# A nanobody against a DUF3892 domain-containing protein

The binder, a nanobody, covered a patch of a DUF3892 domain-containing protein where exposed strands met a helix. The strands offered aromatic and aliphatic side chains, and the helix was more polar. All structures and binding outcomes here were computed, not measured.

Target sequence: MKWADYGISAVKYNSTDTHIEKVRVHLDNGDTLEPASEWLRTDVISALEKGKTFVTIIEDAGKWAKGQKVHIIPVDNAEYIRTDTNNTASNNLDKLPKF

Starting binder: QVKLEESGGGLVQAGGSLRLSCAASERIFTEYYVAWFRQAPGAEREFVAVIGRNGERTYYADSVKGRFTISRDNAKVTVYLQMNNLKREDTAVYFCAVSPPFFGPKNEKDYNYWGQGTQVTVSS

Predicted complex (target, then binder):
């Protein structure tokens, strides 16, 4: 069962904790989620713009659970990623663990 | 700011060798595909070679197989293209580019970050 093209399992904020800098991304191959690779936030945005889909994924009892769909939110002259429709300058990905 | 800097280009006689370098500003790029593309005058940009994380999914264009070798040094966050037995048709501006994992490694449109290019000129 495929939830999206990719799953995001964790976030790394910039040094001032104002926005997400990097994420951990897993390929969803329909059967499993592959081991993570780190992606820049801007690459997630680029993939979303190309029609790829992302969901957050949450580890629960040694298994992955599907979280929320990830969207691009434009704020001022920048683009951010969020799981809700709040149009703030910050990123909010379902309170994922930080790395 | 993401920066890629190519170096090592120049003028070389046919049959000679050059080694190009692509130094990346961000350590995250040790996780990314790093590729070389080239563009001859009046031609479209074409794929040359790509190397993935830990050397995985290394591929070459047919026109350079056996003559070019791509490698990476993660301590220096640098990718190299060793070009041997150079031919006049290898004359081009060579660009390095990076793409996050899981995209198709040969597709130019999947590369979001590009260097400014280094000129390679092969004389007869």
């Amino acid at each position: 069962m495929k939830w999206a093209d990719y799953g995001i399992s964790a976030v790394k904020y910039n040094s001032t904790d104002t926005h997400i800098e990097k994420v951990r991304v897993h390929l969803d191959n329909g059967d499993t989620l592959e081991p993570a690779s780190e992606w820049l936030r801007t690459d997630v945005i680029s993939a979303l713009e190309k029609g790829k889909t992302f969901v957050t994924i949450i580890e629960d009892a040694g298994k992955w659970a599907k979280g929320q769909k990830v969207h691009i939110i434009p704020v001022d002259n920048a683009e951010y990623i969020r799981t809700d429709t709040n149009n703030t300058a910050s990123n909010n990905l379902d309170k994922l663990p930080k790395f | 700011q993401v920066k890629l800097e190519e170096s090592g280009g120049g003028l070389v006689q046919a049959g000679g060798s050059l080694r190009l370098s692509c130094a990346a500003s961000e350590r995250i790029f040790t996780e990314y595909y790093v590729a070389w593309f080239r563009q001859a005058p009046g031609a479209e940009r074409e794929f040359v070679a790509v190397i993935g994380r830990n050397g995985e999914r290394t591929y070459y264009a047919d026109s350079v197989k056996g003559r070019f070798t791509i490698s990476r040094d993660n301590a220096k966050v640098t990718v190299y293209l060793q070009m041997n037995n150079l031919k006049r048709e290898d004359t081009a501006v060579y660009f390095c580019a990076v793409s996050p994992p899981f995209f198709g490694p040969k597709n130019e449109k999947d590369y979001n970050y590009w260097g400014q290019g280094t000129q390679v000129t092969v004389s007869s």

Numbering is sequential along each chain, with no antibody scheme. Every change was made in the binder, starting from the running best.

## CDR3 against the helix

As long as N112H was included, the binder was predicted to underperform the running best, then the starting design. Asn112 in CDR3 had hydrogen-bonded to the target's Asp43, Ser46 and Lys50, whereas histidine gave no reliable pose. Its ring may have fitted poorly where a compact amide had served.

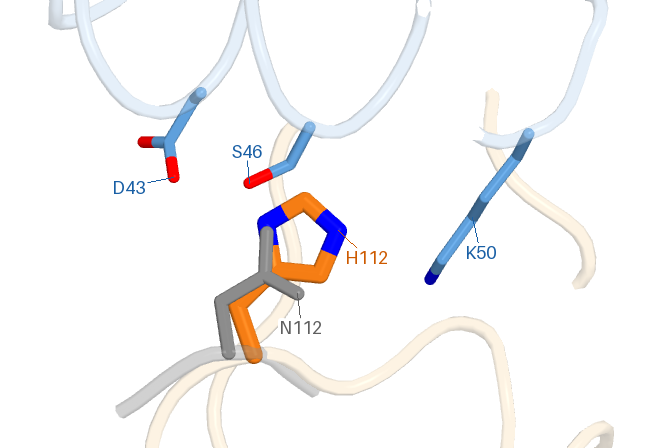
N112H beside target Asp43, Ser46 and Lys50, with the old side chain gray, the new one orange and target residues blue. Dashes in these pictures mark polar contacts in a single prediction; the text goes by what most predictions agree on, which may be fewer bonds.

Once N112D was introduced, the binder became a weaker binder in the model, with no clear placement. Aspartate kept asparagine's shape but could not donate hydrogen bonds, and its charge probably sat badly beside the target's Asp43.

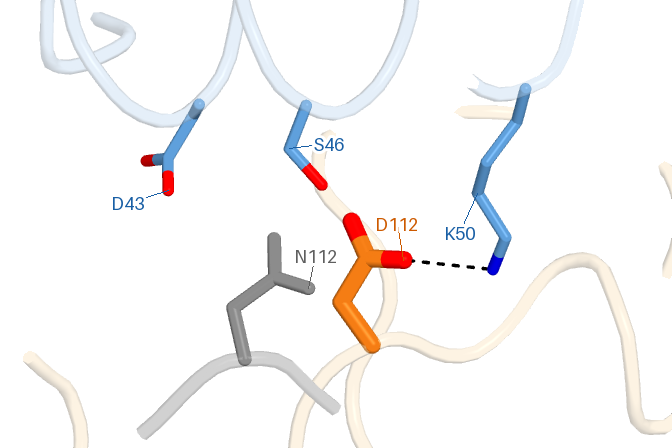
N112D with target Asp43, Ser46 and Lys50.

As for P100L, the binder ended up with far worse predicted binding. Pro100 in CDR3 had rested against the target's Trp39 and Asp43, and the leucine variant could not be positioned with confidence. Proline's compact, backbone-restraining ring may have held the loop in shape.

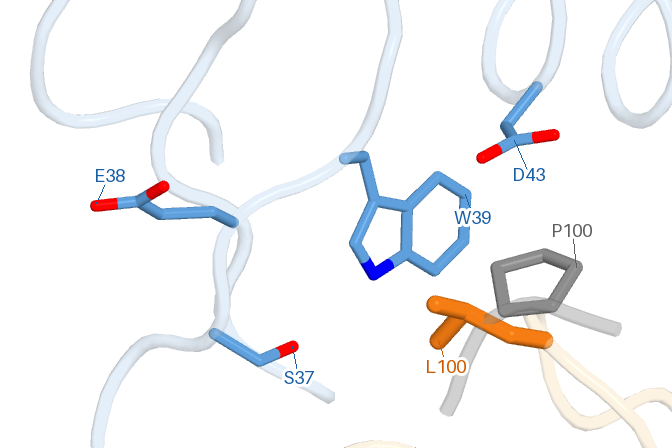
P100L with target Ser37, Glu38, Trp39 and Asp43.

## CDR3 around target Trp39

As long as F103M was included, the binder was expected to outbind the running best, and this change was carried forward. Phe103 had touched the target's Trp39, Ala47 and Lys52. Methionine kept only Trp39, which the binder's Phe102 stopped touching. A flexible hydrophobic chain may have settled more easily there, though the contacts alone did not explain the gain.

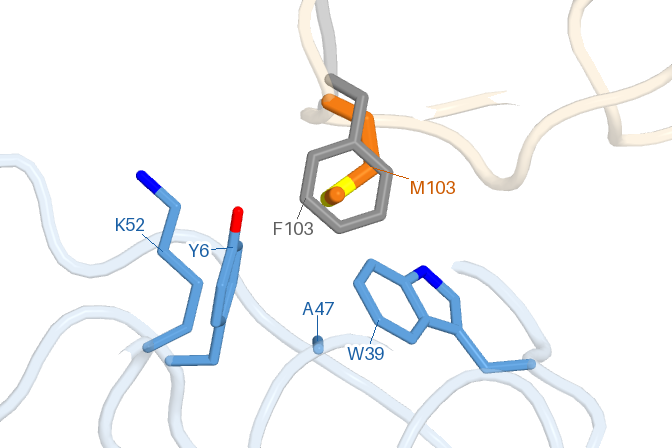
F103M with target Tyr6, Trp39, Ala47 and Lys52.

Once S99I+M103F was introduced, predicted binding became weaker. Neither serine nor isoleucine at 99 held a steady target contact, and the restored phenylalanine met only Trp39, as methionine had. The binder's Asp110 gained a backbone hydrogen bond to target Lys50, while Pro101 lost one to Trp39. The result fitted a preference for methionine, but S99I may also have contributed.

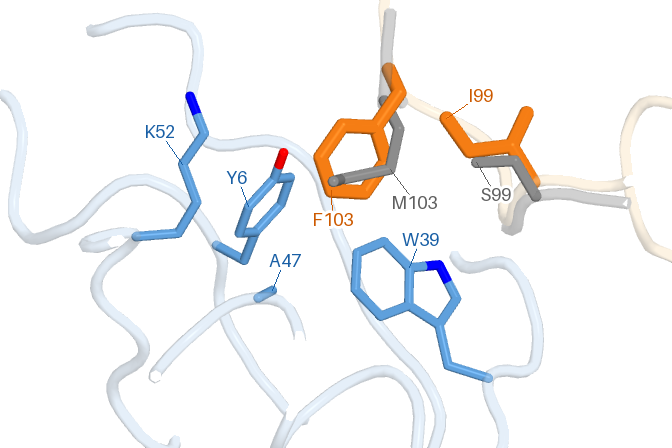
S99I+M103F with target Tyr6, Trp39, Ala47 and Lys52.

As for F102I+Y113K, the binder ended up binding far worse in the model, and its pose was uncertain. Phe102 had lain across the target's Tyr6, Val25, His26, Leu27 and Ser37. Tyr113, also in CDR3, had touched target Leu40 and Asp43 and hydrogen-bonded to Thr42 and Asp43. Removing either aromatic ring could have been costly.

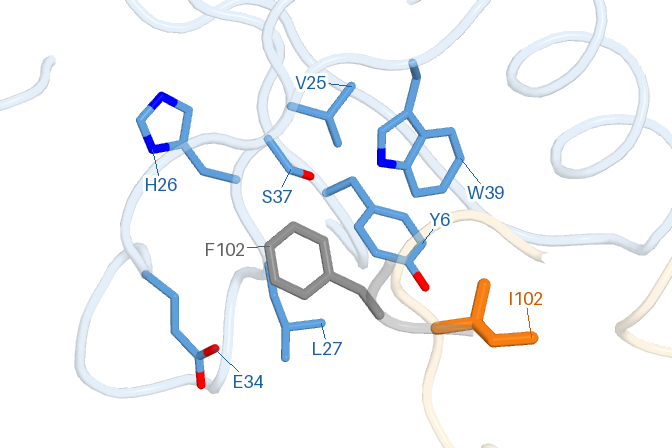
F102I with target Tyr6, Val25, His26, Leu27, Ser37 and Trp39.

## CDR2 at the interface edge

With R53K+R57M included, the binder was predicted to outbind the running best, and both changes joined F103M. Arg53 had hydrogen-bonded to the target's Ser37, but lysine made no lasting contact, nor did either residue at 57. In CDR1, Glu31 gained a hydrogen bond to the backbone of target Glu38, while Tyr113 in CDR3 lost touch with Leu40. The benefit was probably indirect and could not be assigned to either change.

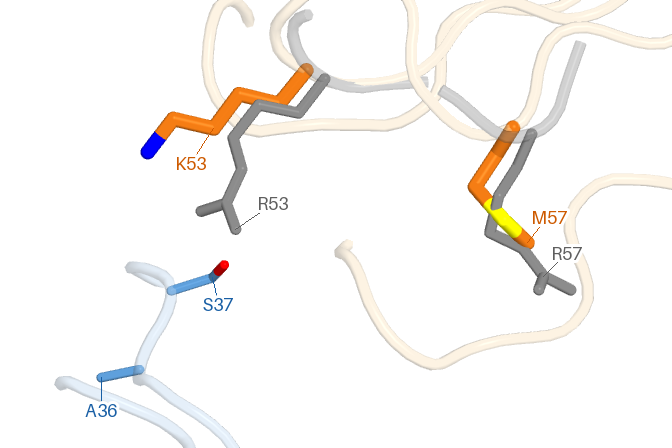
R53K+R57M near target Ala36 and Ser37.

## CDR3 and CDR1 along the helix

Once P100V was introduced, the binder became far weaker by prediction. Proline's contacts with target Trp39 and Asp43 gave way to an unresolved pose. Valine was close to proline in size, so this result and P100L together suggested that the ring mattered more than hydrophobic bulk.

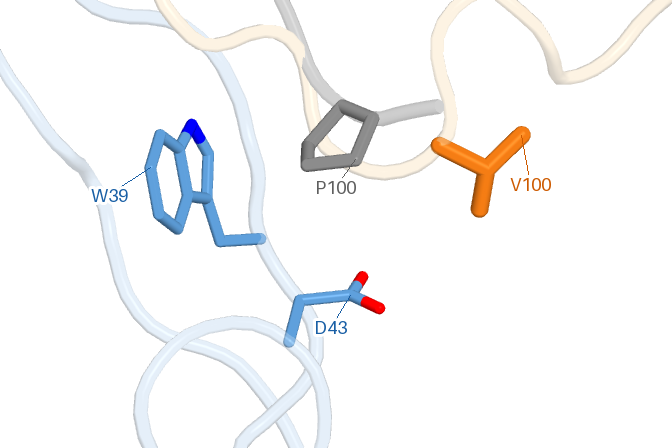
P100V with target Trp39 and Asp43.

As for N112F, computed binding ended up far worse. Phenylalanine pressed against the target's Trp39, Ser46, Ala47 and Lys50 but gave up asparagine's hydrogen bonds. Elsewhere, the binder's Phe29 left target Leu40, and its Glu31 and Tyr113 lost their bonds to Glu38 and Thr42. Nonpolar contact apparently could not replace the amide's polar network.

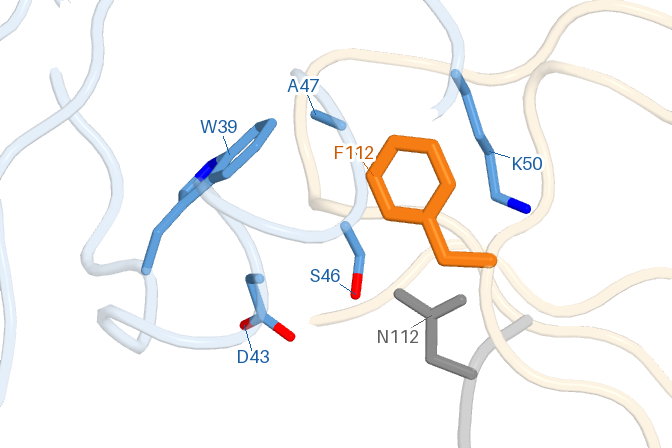
N112F with target Trp39, Asp43, Ser46, Ala47 and Lys50.

As long as D110R was included, the binder was expected to fall far short of the running best. Asp110 in CDR3 had only grazed the target's Lys50, yet arginine left no dependable pose. Reversing the charge near target Lys50 and Lys52 may have caused repulsion or disturbed the loop.

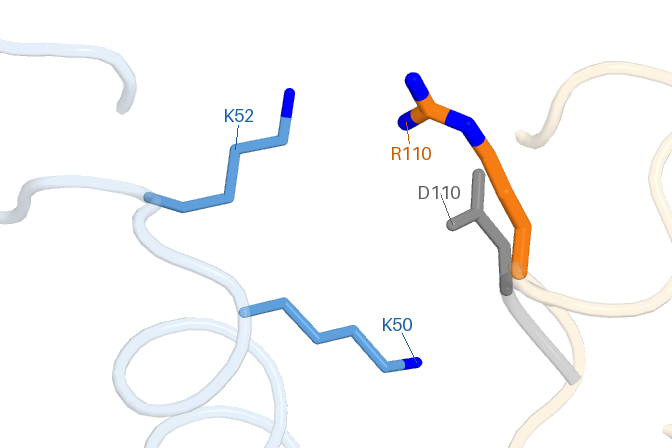
D110R near target Lys50 and Lys52, with the variant laid onto the earlier design's pose.

Once Y32M+N112G was introduced, modelled binding became far weaker, with no settled docking. Tyr32 in CDR1 had touched target Trp39 and Asp43 and hydrogen-bonded to Asp43 and the Leu40 backbone. Methionine lacked its hydroxyl, and glycine had no side chain to replace Asn112's bonds to the helix. Their separate costs were unknown.

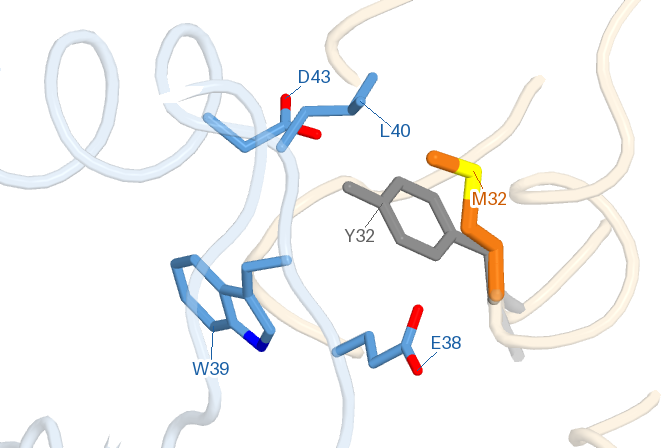
Y32M near target Glu38, Trp39, Leu40 and Asp43, with the variant laid onto the earlier design's pose.

## The strands and neighboring helix

As for F102N, the binder ended up with far worse predicted binding. Of phenylalanine's broad contact with the target's strands, asparagine retained only Leu27, adding a backbone hydrogen bond to Tyr6. The binder's Phe29 also lost target Leu40. A small polar side chain seemed unable to cover this largely hydrophobic patch.

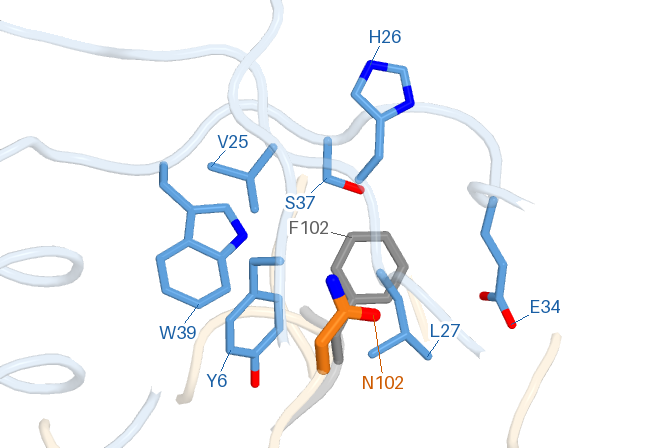
F102N with target Tyr6, Val25, His26, Leu27, Ser37 and Trp39.

With P101T+M103F included, the binder was predicted to underperform the running best by a wide margin, and no credible pose emerged. Pro101 had lain against target Ser37 and Trp39, with a backbone hydrogen bond to the latter, which Met103 had also touched. Threonine may have loosened the loop, but the reversal of F103M clouded its share.

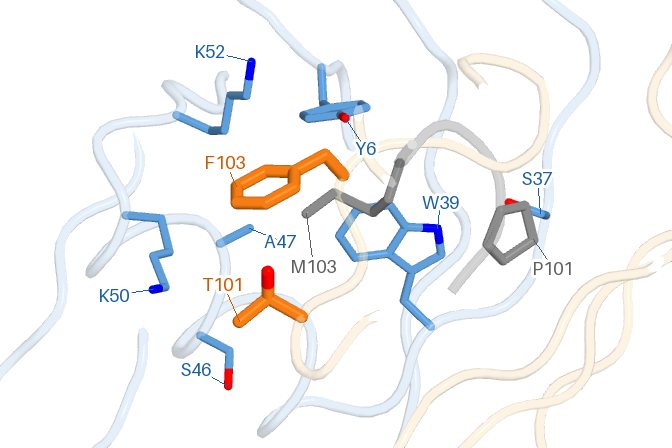
P101T+M103F with target Tyr6, Ser37, Trp39, Ala47 and Lys52.

Once E31T+Y113K was introduced, the binder was modelled as neither tighter nor weaker, and the running best stayed. Threonine lost Glu31's bond to the target's Glu38 backbone. Lysine kept Tyr113's bond to target Thr42 and met Asp43 through a salt bridge, a plausible substitute for tyrosine's hydrogen bond. Target Trp39 traded contact with the binder's Tyr32 for Phe102, while Asn112 settled against target Ser46 and lost its bond to Lys50. This tolerance hinted that F102I had driven the earlier loss with F102I+Y113K.

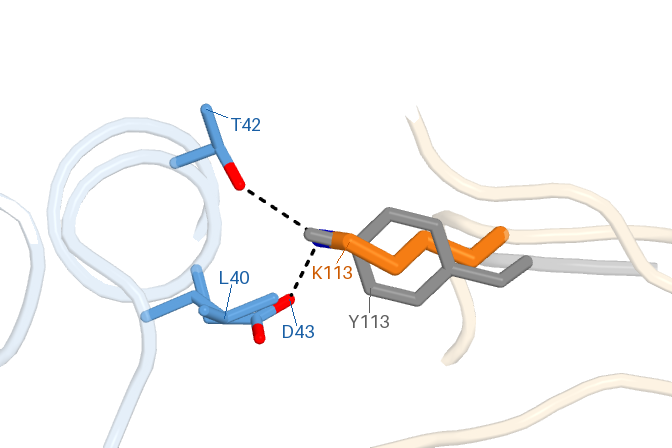
Y113K with target Leu40, Thr42 and Asp43.

As for P101R, the binder ended up binding far worse in the model. Proline had fitted against target Ser37 and Trp39, whereas the arginine variant could not be placed reliably. Like threonine, arginine lacked the ring that probably shaped this turn, and it also added bulk and charge.

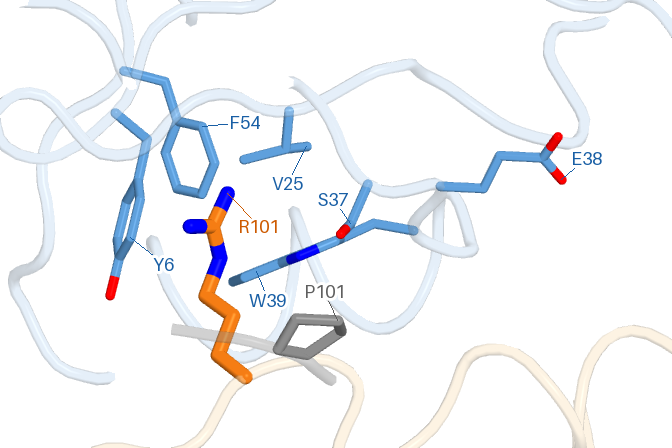
P101R near target Tyr6, Val25, Ser37 and Trp39, with the variant laid onto the earlier design's pose.

As long as F102V was included, the binder was expected to trail the running best badly. Valine gave up phenylalanine's contacts and reached only target Trp39. The binder's Met103 shifted from Trp39 to Leu27, Pro101 lost its backbone bond to Trp39, and Phe29 left Leu40. Alongside the isoleucine and asparagine variants, this suggested that the site needed a broad ring, beyond mere hydrophobicity.

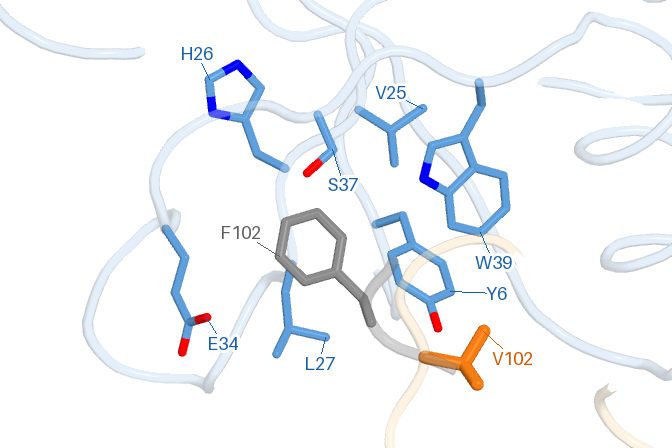
F102V with target Tyr6, Val25, His26, Leu27, Ser37 and Trp39.

## The complex as a whole

The best design carried R53K+R57M+F103M. It was predicted to bind far better than the start, with moderate confidence in its interface.

Final binder: QVKLEESGGGLVQAGGSLRLSCAASERIFTEYYVAWFRQAPGAEREFVAVIGKNGEMTYYADSVKGRFTISRDNAKVTVYLQMNNLKREDTAVYFCAVSPPFMGPKNEKDYNYWGQGTQVTVSS

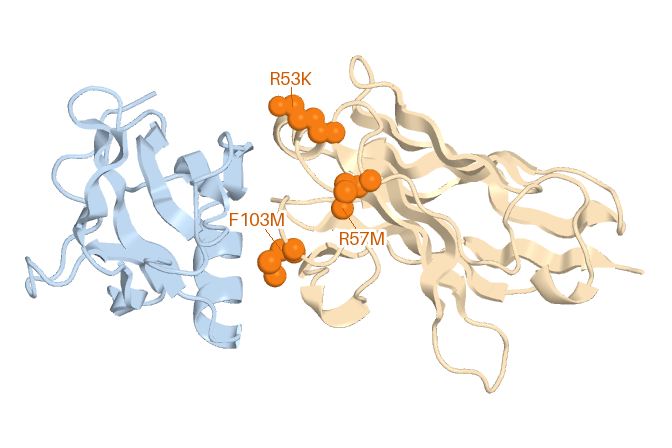
The final complex, with the target pale blue, the binder pale orange and side chains differing from the start as orange spheres.

## What the target wanted

On the target's strands, the predictions favored an aromatic binder residue, Phe102, over the Tyr6 and Val25 to Leu27 patch. Around target Trp39, they favored the rigid Pro100 and Pro101 and a flexible, hydrophobic Met103. The binder's Ile28 and Phe29 also covered target Leu40 but were never varied.

At the helix, the predictions favored polar partners for target Asp43: a compact neutral amide at binder position 112, and tyrosine or possibly lysine at 113. Tyr32 also bonded there, though it was never changed alone. In CDR2, Lys53 and Met57 were favored as a pair despite lacking steady contacts.

The changes to avoid, by these predictions, were replacing either proline, shrinking Phe102, putting a ring or negative charge at 112, and placing arginine at 110 near the target's lysines.